The target was a fungal phosphoglycerate mutase family protein.

Target sequence: MGWFDDSSDQAQAYEEVTQRPHEAKWSHELIGGAAAYEAAKAYEDHVAQNGHPDEHAQAKEILAGAIGFFVDREVETKGLDFIDREKAKRHAQQQAEEQLNNQYGDRW

Starting nanobody sequence: QVQLVESGGGLVQAGGSLRLSCAASGFTESIIEMHWYRQAPGKEREWVAAIYVGSGSTHYADSVKGRFTISRDNAKNTVYLQMNSLKPEDTAVYYCNVDVGRGNIIVDEYWGQGTQVTVSA

A model of the two together, with the target as the first chain:
Amino acid sequence: MGWFDDSSDQAQAYEEVTQRPHEAKWSHELIGGAAAYEAAKAYEDHVAQNGHPDEHAQAKEILAGAIGFFVDREVETKGLDFIDREKAKRHAQQQAEEQLNNQYGDRW
Amino acid sequence: QVQLVESGGGLVQAGGSLRLSCAASGFTESIIEMHWYRQAPGKEREWVAAIYVGSGSTHYADSVKGRFTISRDNAKNTVYLQMNSLKPEDTAVYYCNVDVGRGNIIVDEYWGQGTQVTVSA
């Protein structure tokens, strides 16, 4: 079981964002949830290749990078230039950090 | 007409508490997200807290976690920010920000006029 189970809002948001025709003004909660879902995968891929980061701040930065990449890619490829990327990224970061702490909070 | 009216600001000593309110009226679309931002003199506006109507989720900036609580009253279209253990660093104009729309679609965004919070040492 990953950070987000298949019935989670984040897994459903990821499916919506990646599988359906885009909506010009998707809510920040929808895009942010999808980005958080992808960031969890990117984090675990990082750990598999490099081990856990030594610092909590480094773990947060890995999540931020994955989130930024996802949000910027979706905005660019789907023409969502009017979306508030920062609200979307912030929402994603908050959700991903919550799950990071649930999964690995004891390490720091 | 659409209106966002903040209230509850004022002068308080460090360690004190204030409760900000933002009353929203005149919307034809549903409120989806409600946020608080603040701007201190000479600084950029920064995000403080968010509440998402659909999920009920709340989120906070690291600088206010554990001290501030965002909440809403569905019946009154009002969002609140309970600010406890206030510090001089919390001194700022606090702004209410509301995103309205339908389901997963935002159609509009509104800002309040701001309310001043001053925390003396």

Every structure and outcome here was computed by a structure prediction model, and binding was never measured.

Design 1, D99L in the binder's CDR3, came out behind the starting nanobody in the prediction. D99 had formed a salt bridge with target K87, and with leucine there the model found no reliable binding pose. Leucine is similar in shape to aspartate but cannot pair with a lysine's charge, which probably explained the loss. The starting sequence remained the incumbent, the best design so far.

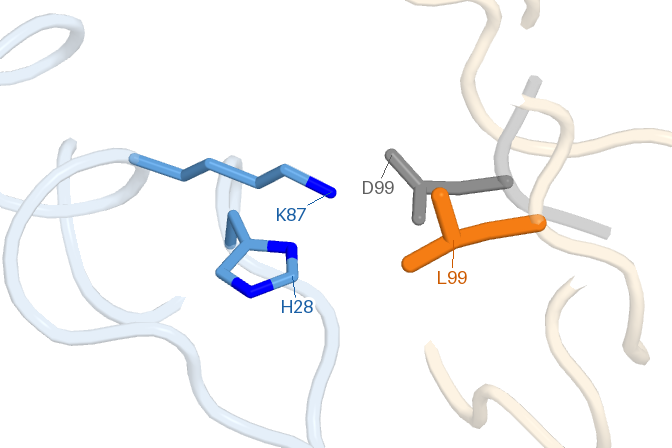
D99L near target H28 and K87, with the old side chain in gray, the new one in orange and target residues in blue. Each close-up shows one of several predicted models, with close polar atoms joined by dashes; the description keeps to bonds found in a majority of the models.

Design 2 carried V107Q, also in CDR3, and was predicted to be neutral. Valine and glutamine alike only grazed target K25, so there was little interaction to gain or lose. A hydrogen bond appeared between the backbone of binder framework residue Y60 and target Q94 without evident benefit, and the mutation was not kept.

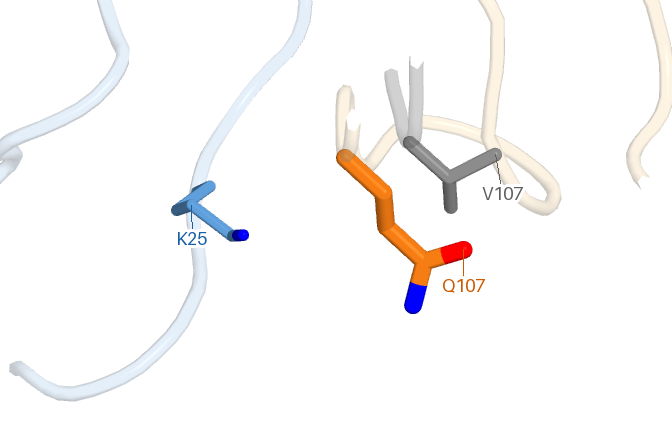
V107Q beside target K25.

In design 3, the CDR3 mutation N97Y was predicted to be deleterious. The asparagine had hydrogen-bonded to target K87, whereas the tyrosine variant could not be placed on the target with confidence. A large ring may not have fitted where a short polar group had met the lysine.

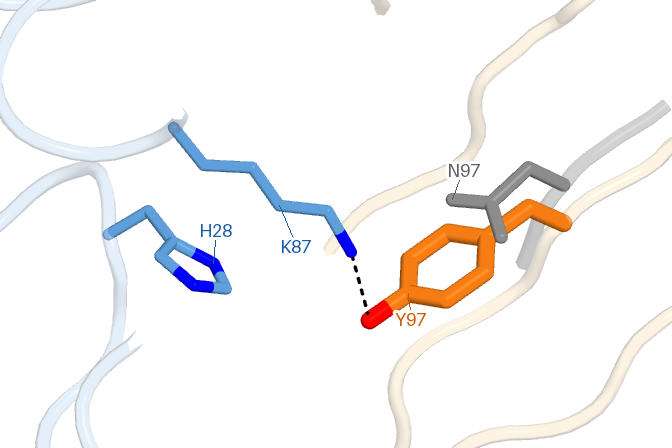
N97Y with target H28 and K87.

Design 4 combined Y52V in CDR2 with D99S and came out behind in the prediction. Binder Y52 had rested against target E29 and H91, a surface that valine would cover less well, and serine could not reproduce the salt bridge to target K87. The modelled complex became uncertain, and either mutation could have been responsible.

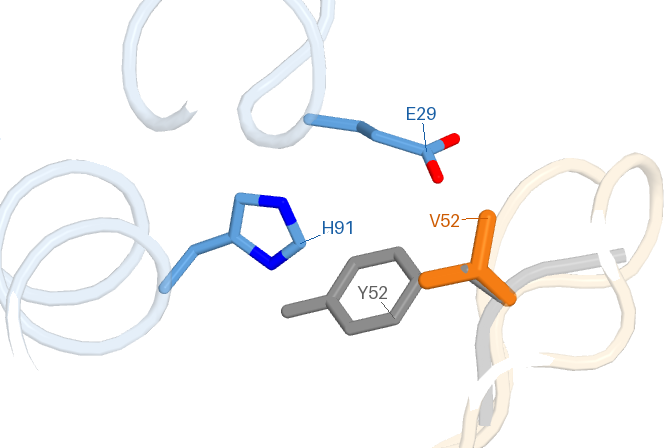
Y52V laid onto the earlier design's pose, with target E29 and H91.

D99G, design 5, also fell behind the incumbent in the prediction. Glycine removed the carboxylate that had paired with target K87, and no dependable pose emerged. Added loop flexibility may have contributed, but the simplest explanation common to leucine, serine and glycine was the missing negative charge.

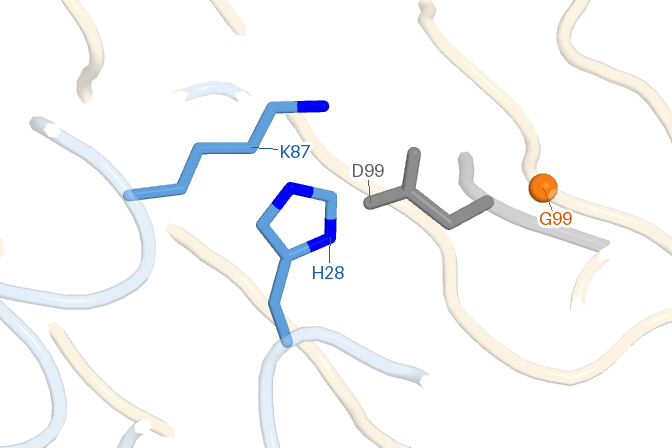
D99G near target H28 and K87.

Design 6 paired N97R with E109L, both in CDR3, and was predicted to be deleterious. Both original residues had engaged target K87, N97 through a hydrogen bond and E109 through a salt bridge. Leucine removed a like charge near target D84, but the pair also took an acid away from the lysine and introduced a positive charge nearby. That plausibly explained the unresolved pose, though the two effects could not be separated.

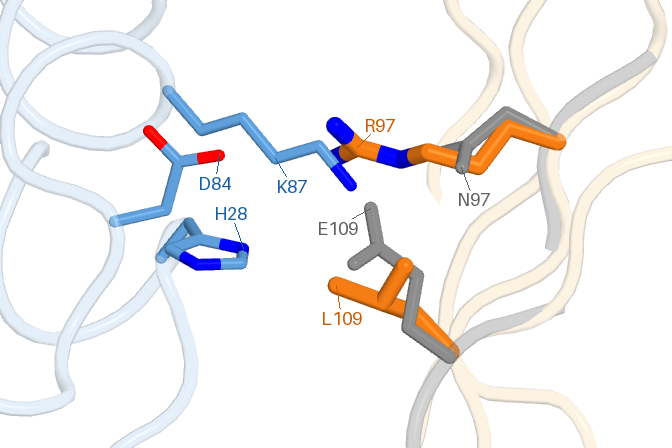
N97R and E109L laid onto the earlier design's pose, with target H28, D84 and K87.

With Y52E and I105M, design 7 came out behind in the prediction. Binder Y52 had lain against target E29 and H91, and I105 in CDR3 against target E23. A glutamate at 52 would lose the ring's packing and might repel target E29, but the modelled arrangement was too uncertain to confirm this or to clear the methionine.

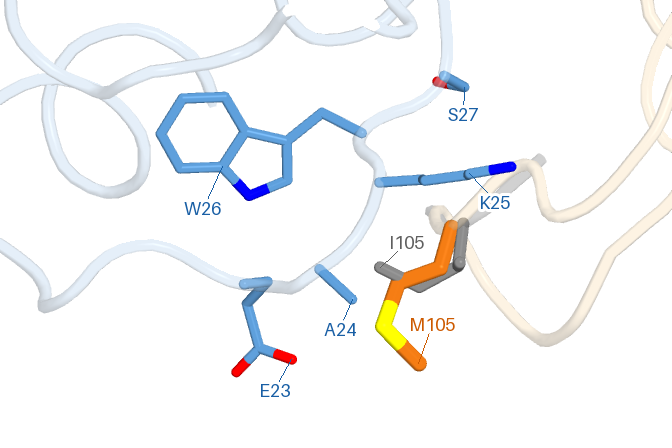
I105M alongside target residues E23 to S27.

Design 8, E33Q in CDR1, was predicted to be deleterious. The glutamate had hydrogen-bonded to the backbone of target H28 and E29, and had both bonded to and leaned on the H28 side chain. Glutamine has almost the same shape, yet gave no trustworthy pose. This suggested that the site favored a charged carboxylate, in which both oxygens accept hydrogen bonds.

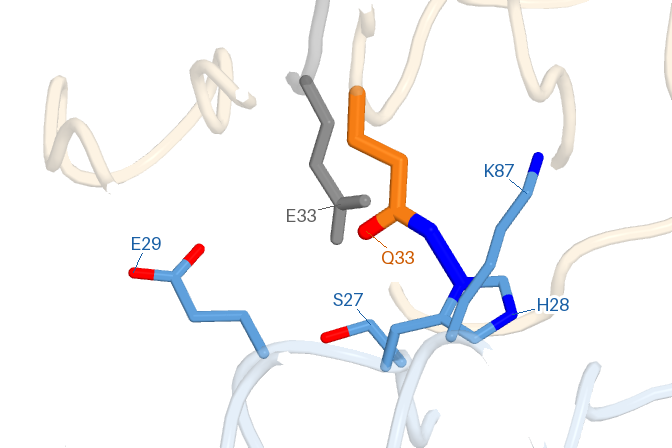
E33Q with target S27, H28, E29 and K87.

E33M, in design 9, likewise trailed the incumbent in the prediction. Methionine offered length but no good substitute for the hydrogen bonds to target H28 and E29, and the model did not settle on a binding mode. Hydrophobic contact apparently could not replace the acid.

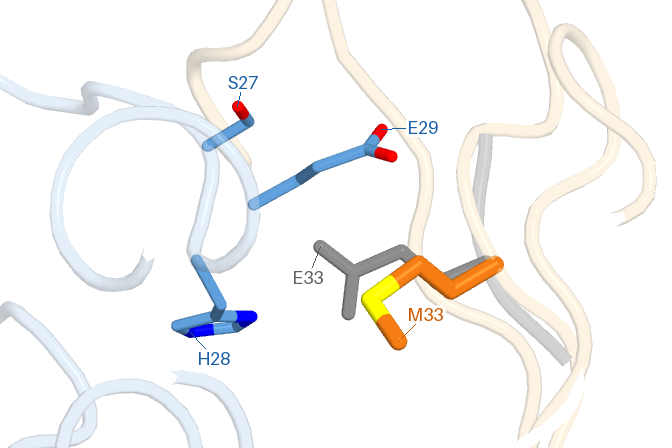
E33M laid onto the earlier design's pose, with target S27, H28 and E29.

Design 10 joined E33D to E109N and came out level in the prediction. The shorter D33 still hydrogen-bonded to target H28 but lost the backbone bonds, while N109 only brushed target K87. The bond from binder Y60 to target Q94 reappeared. Keeping an acid at 33 seemed sufficient here, and the lost salt bridge at 109 may have been offset by less repulsion from target D84. Neither mutation was retained.

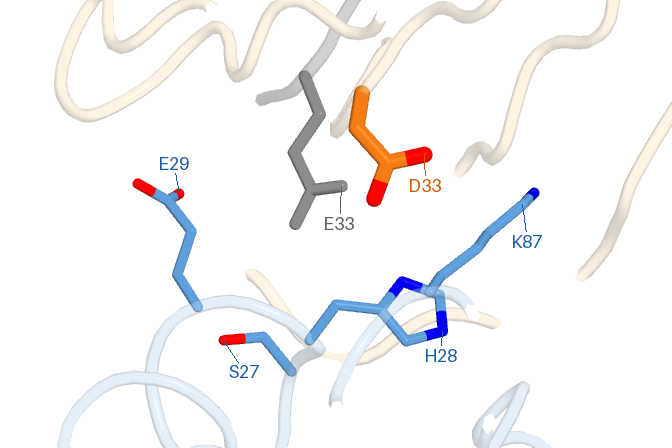
E33D among target S27, H28, E29 and K87.

N97D, design 11, was predicted to be neutral. The hydrogen bond to target K87 became a salt bridge, and binder Y60 again bonded to target Q94. With binder D99 and E109 already around the lysine, another acid may have had little to add. The starting sequence was still the incumbent.

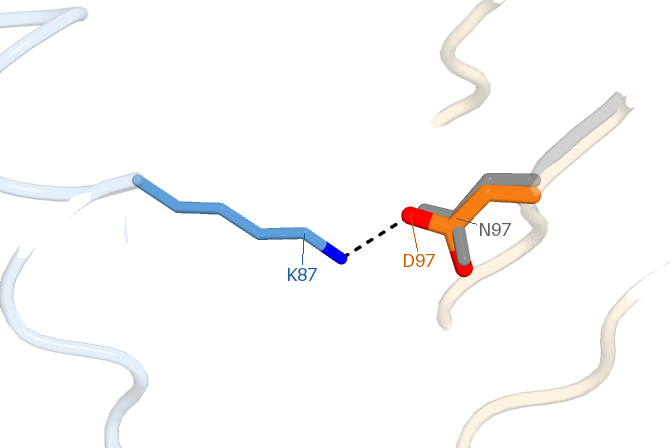
N97D next to target K87.

Design 12 introduced H59D in CDR2 and came out ahead in the prediction. Histidine had simply sat against target H91 and Q94, while aspartate kept both contacts and added a hydrogen bond to H91. The bond from binder Y60 to target Q94 also formed, but it had appeared in neutral designs too, so giving the target histidine an acceptor was the likelier cause. This design became the incumbent.

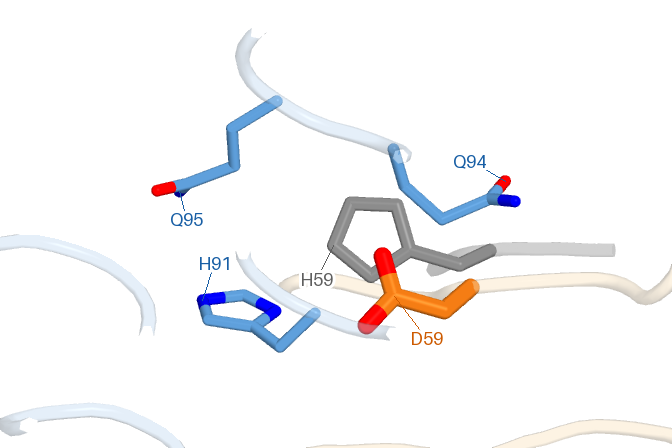
H59D with target H91, Q94 and Q95.

Adding H35Y in CDR1, design 13, was predicted to be beneficial. Both rings lay against target K87, and binder D99 gained a hydrogen bond to target H28. The larger tyrosine may have filled the space along the lysine's hydrocarbon stem more fully and helped position its neighbors. H35Y was carried forward with H59D.

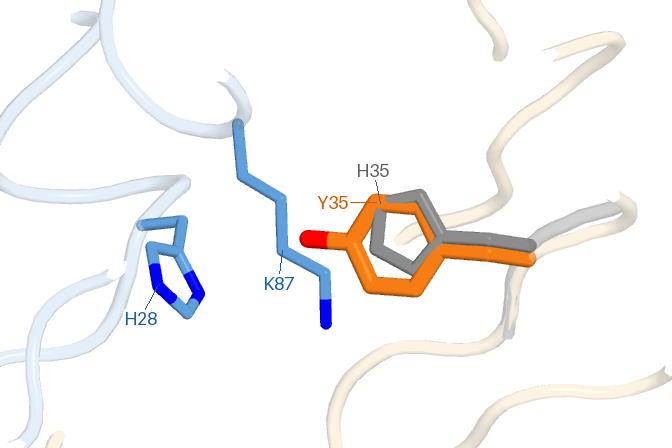
H35Y beside target H28 and K87.

Design 14, Y35T with D59N, came out far behind in the prediction. Threonine scarcely reached target K87. N59 stayed against target Q94 but left H91, bonding instead to the backbone of target R90. Binder E33 also lost its packing against target H28 and its bonds to the H28 and E29 backbone. The disruption thus spread beyond the mutated sites, although it could not be assigned to either one.

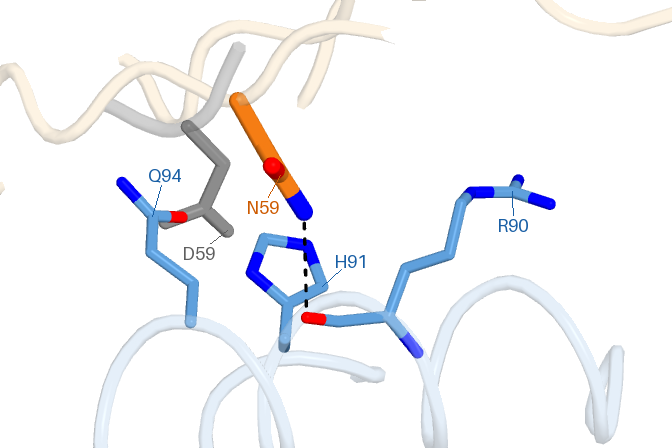
D59N with target R90, H91 and Q94.

In design 15, the CDR3 mutations N104G and E109D were together predicted to be strongly beneficial. N104 had made a backbone hydrogen bond with target S27 and touched L30, whereas G104 only skimmed target K25 to S27. D109 gave up the salt bridge to target K87. Meanwhile binder I106 switched its backbone bond from target K25 to W26, binder I105 settled against K25, and binder D59 lost its packing against target H91 while keeping the hydrogen bond. Glycine may have let the loop lie more comfortably, but the contacts did not clearly explain so large a gain, and neither mutation was tested alone. Both entered the incumbent.

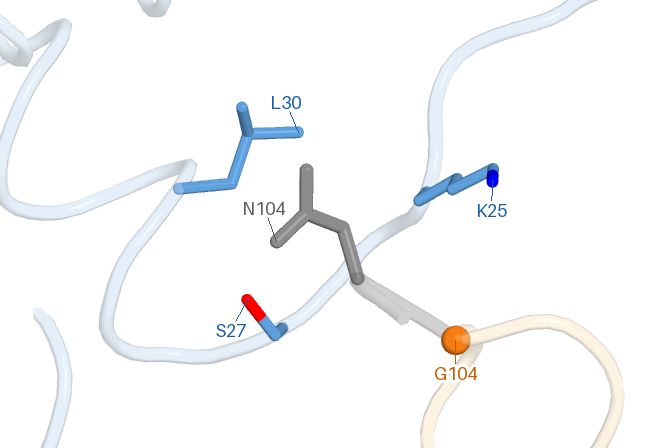
N104G near target K25, S27 and L30.

Design 16, the reversion Y35H, was predicted to be strongly deleterious. Histidine still lay against target K87, and binder K65 even gained a hydrogen bond to target Q94, so the contacts did not account for the drop. As a single mutation, however, it showed that the predicted preference for tyrosine persisted with the altered CDR3.

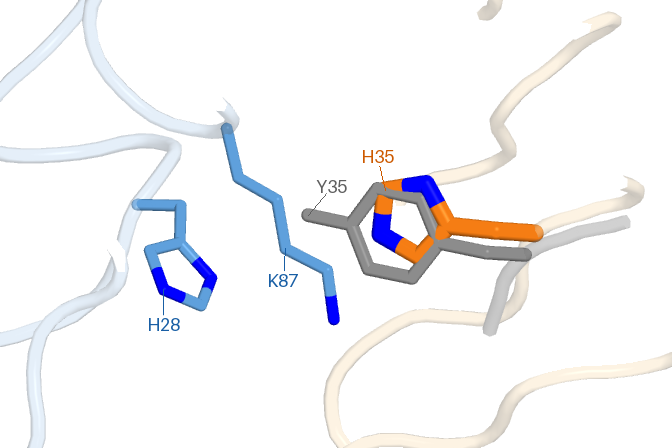
Y35H with target H28 and K87.

Y35G put design 17 far behind the incumbent in the prediction. Glycine made no lasting contact with the target, and the nanobody shifted. Binder E33 formed a salt bridge with target K87, and binder W47 and Y52 closed against that lysine. In exchange, Y52 lost a hydrogen bond to target H91, and binder D59 and Y60 lost their hold on target Q94. The ring at 35 seemed to have supported the alignment of the wider interface.

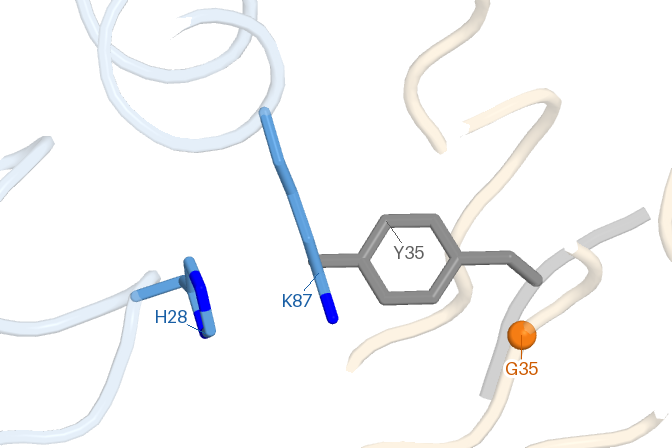
Y35G near target H28 and K87.

Design 18 combined N97Q and I105Y and was predicted to be strongly deleterious. Q97 kept the hydrogen bond to target K87. Y105 traded contact with target K25 for packing against W26 and a hydrogen bond to the A24 backbone, and binder K65 bonded to target Q94. These contacts offered no obvious reason for the loss, though either larger side chain might have strained the fit. Both mutations were dropped.

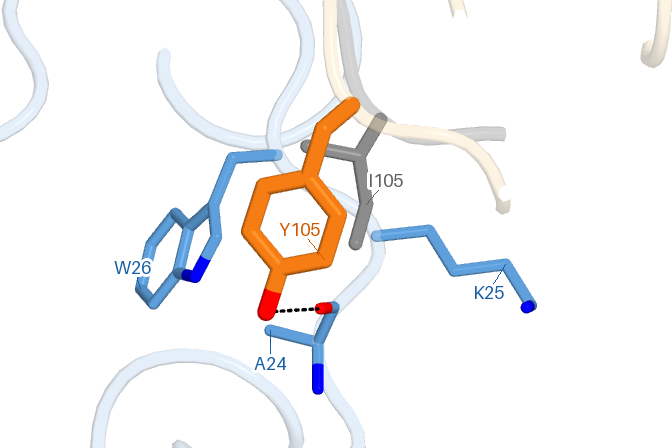
I105Y alongside target A24, K25 and W26.

The best design overall was design 15, which carried H35Y, H59D, N104G and E109D and came out far ahead of the starting nanobody in the prediction, with a confidently modelled interface.

Final sequence: QVQLVESGGGLVQAGGSLRLSCAASGFTESIIEMYWYRQAPGKEREWVAAIYVGSGSTDYADSVKGRFTISRDNAKNTVYLQMNSLKPEDTAVYYCNVDVGRGGIIVDDYWGQGTQVTVSA

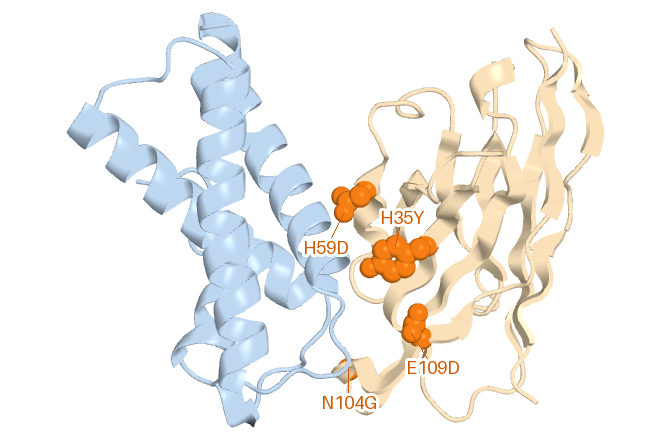
The whole final complex, with the target in pale blue, the binder in pale orange and side chains that differ from the start as orange spheres.

Taken together, the predictions favored a binder that surrounded target K87 with an acid at 99, a tyrosine at 35 and a short polar residue, asparagine or aspartate, at 97. They also favored carboxylates facing the target histidines, with binder position 33 at H28 and an aspartate at 59 at H91. In the best model, binder Y52 covered target E29 and H91, binder S55 bonded to target E29, and framework W47 lay against target R90 and Q94, though none of these was mutated alone. Along the target loop from K25 to S27, the preferred CDR3 used I105 for packing and I106 for backbone pairing, with G104 and D109 supported only as a pair.

The predictions disfavored removing the charge at binder positions 33 or 99, shrinking the tyrosine at 35 and placing a bulky residue at 97. Replacing Y52 or I105 was also unfavorable, but only ever in double mutants. Extra contacts were no guarantee of better predicted binding: a new salt bridge to target K87 from position 97 was neutral, and the best design did without the one from 109.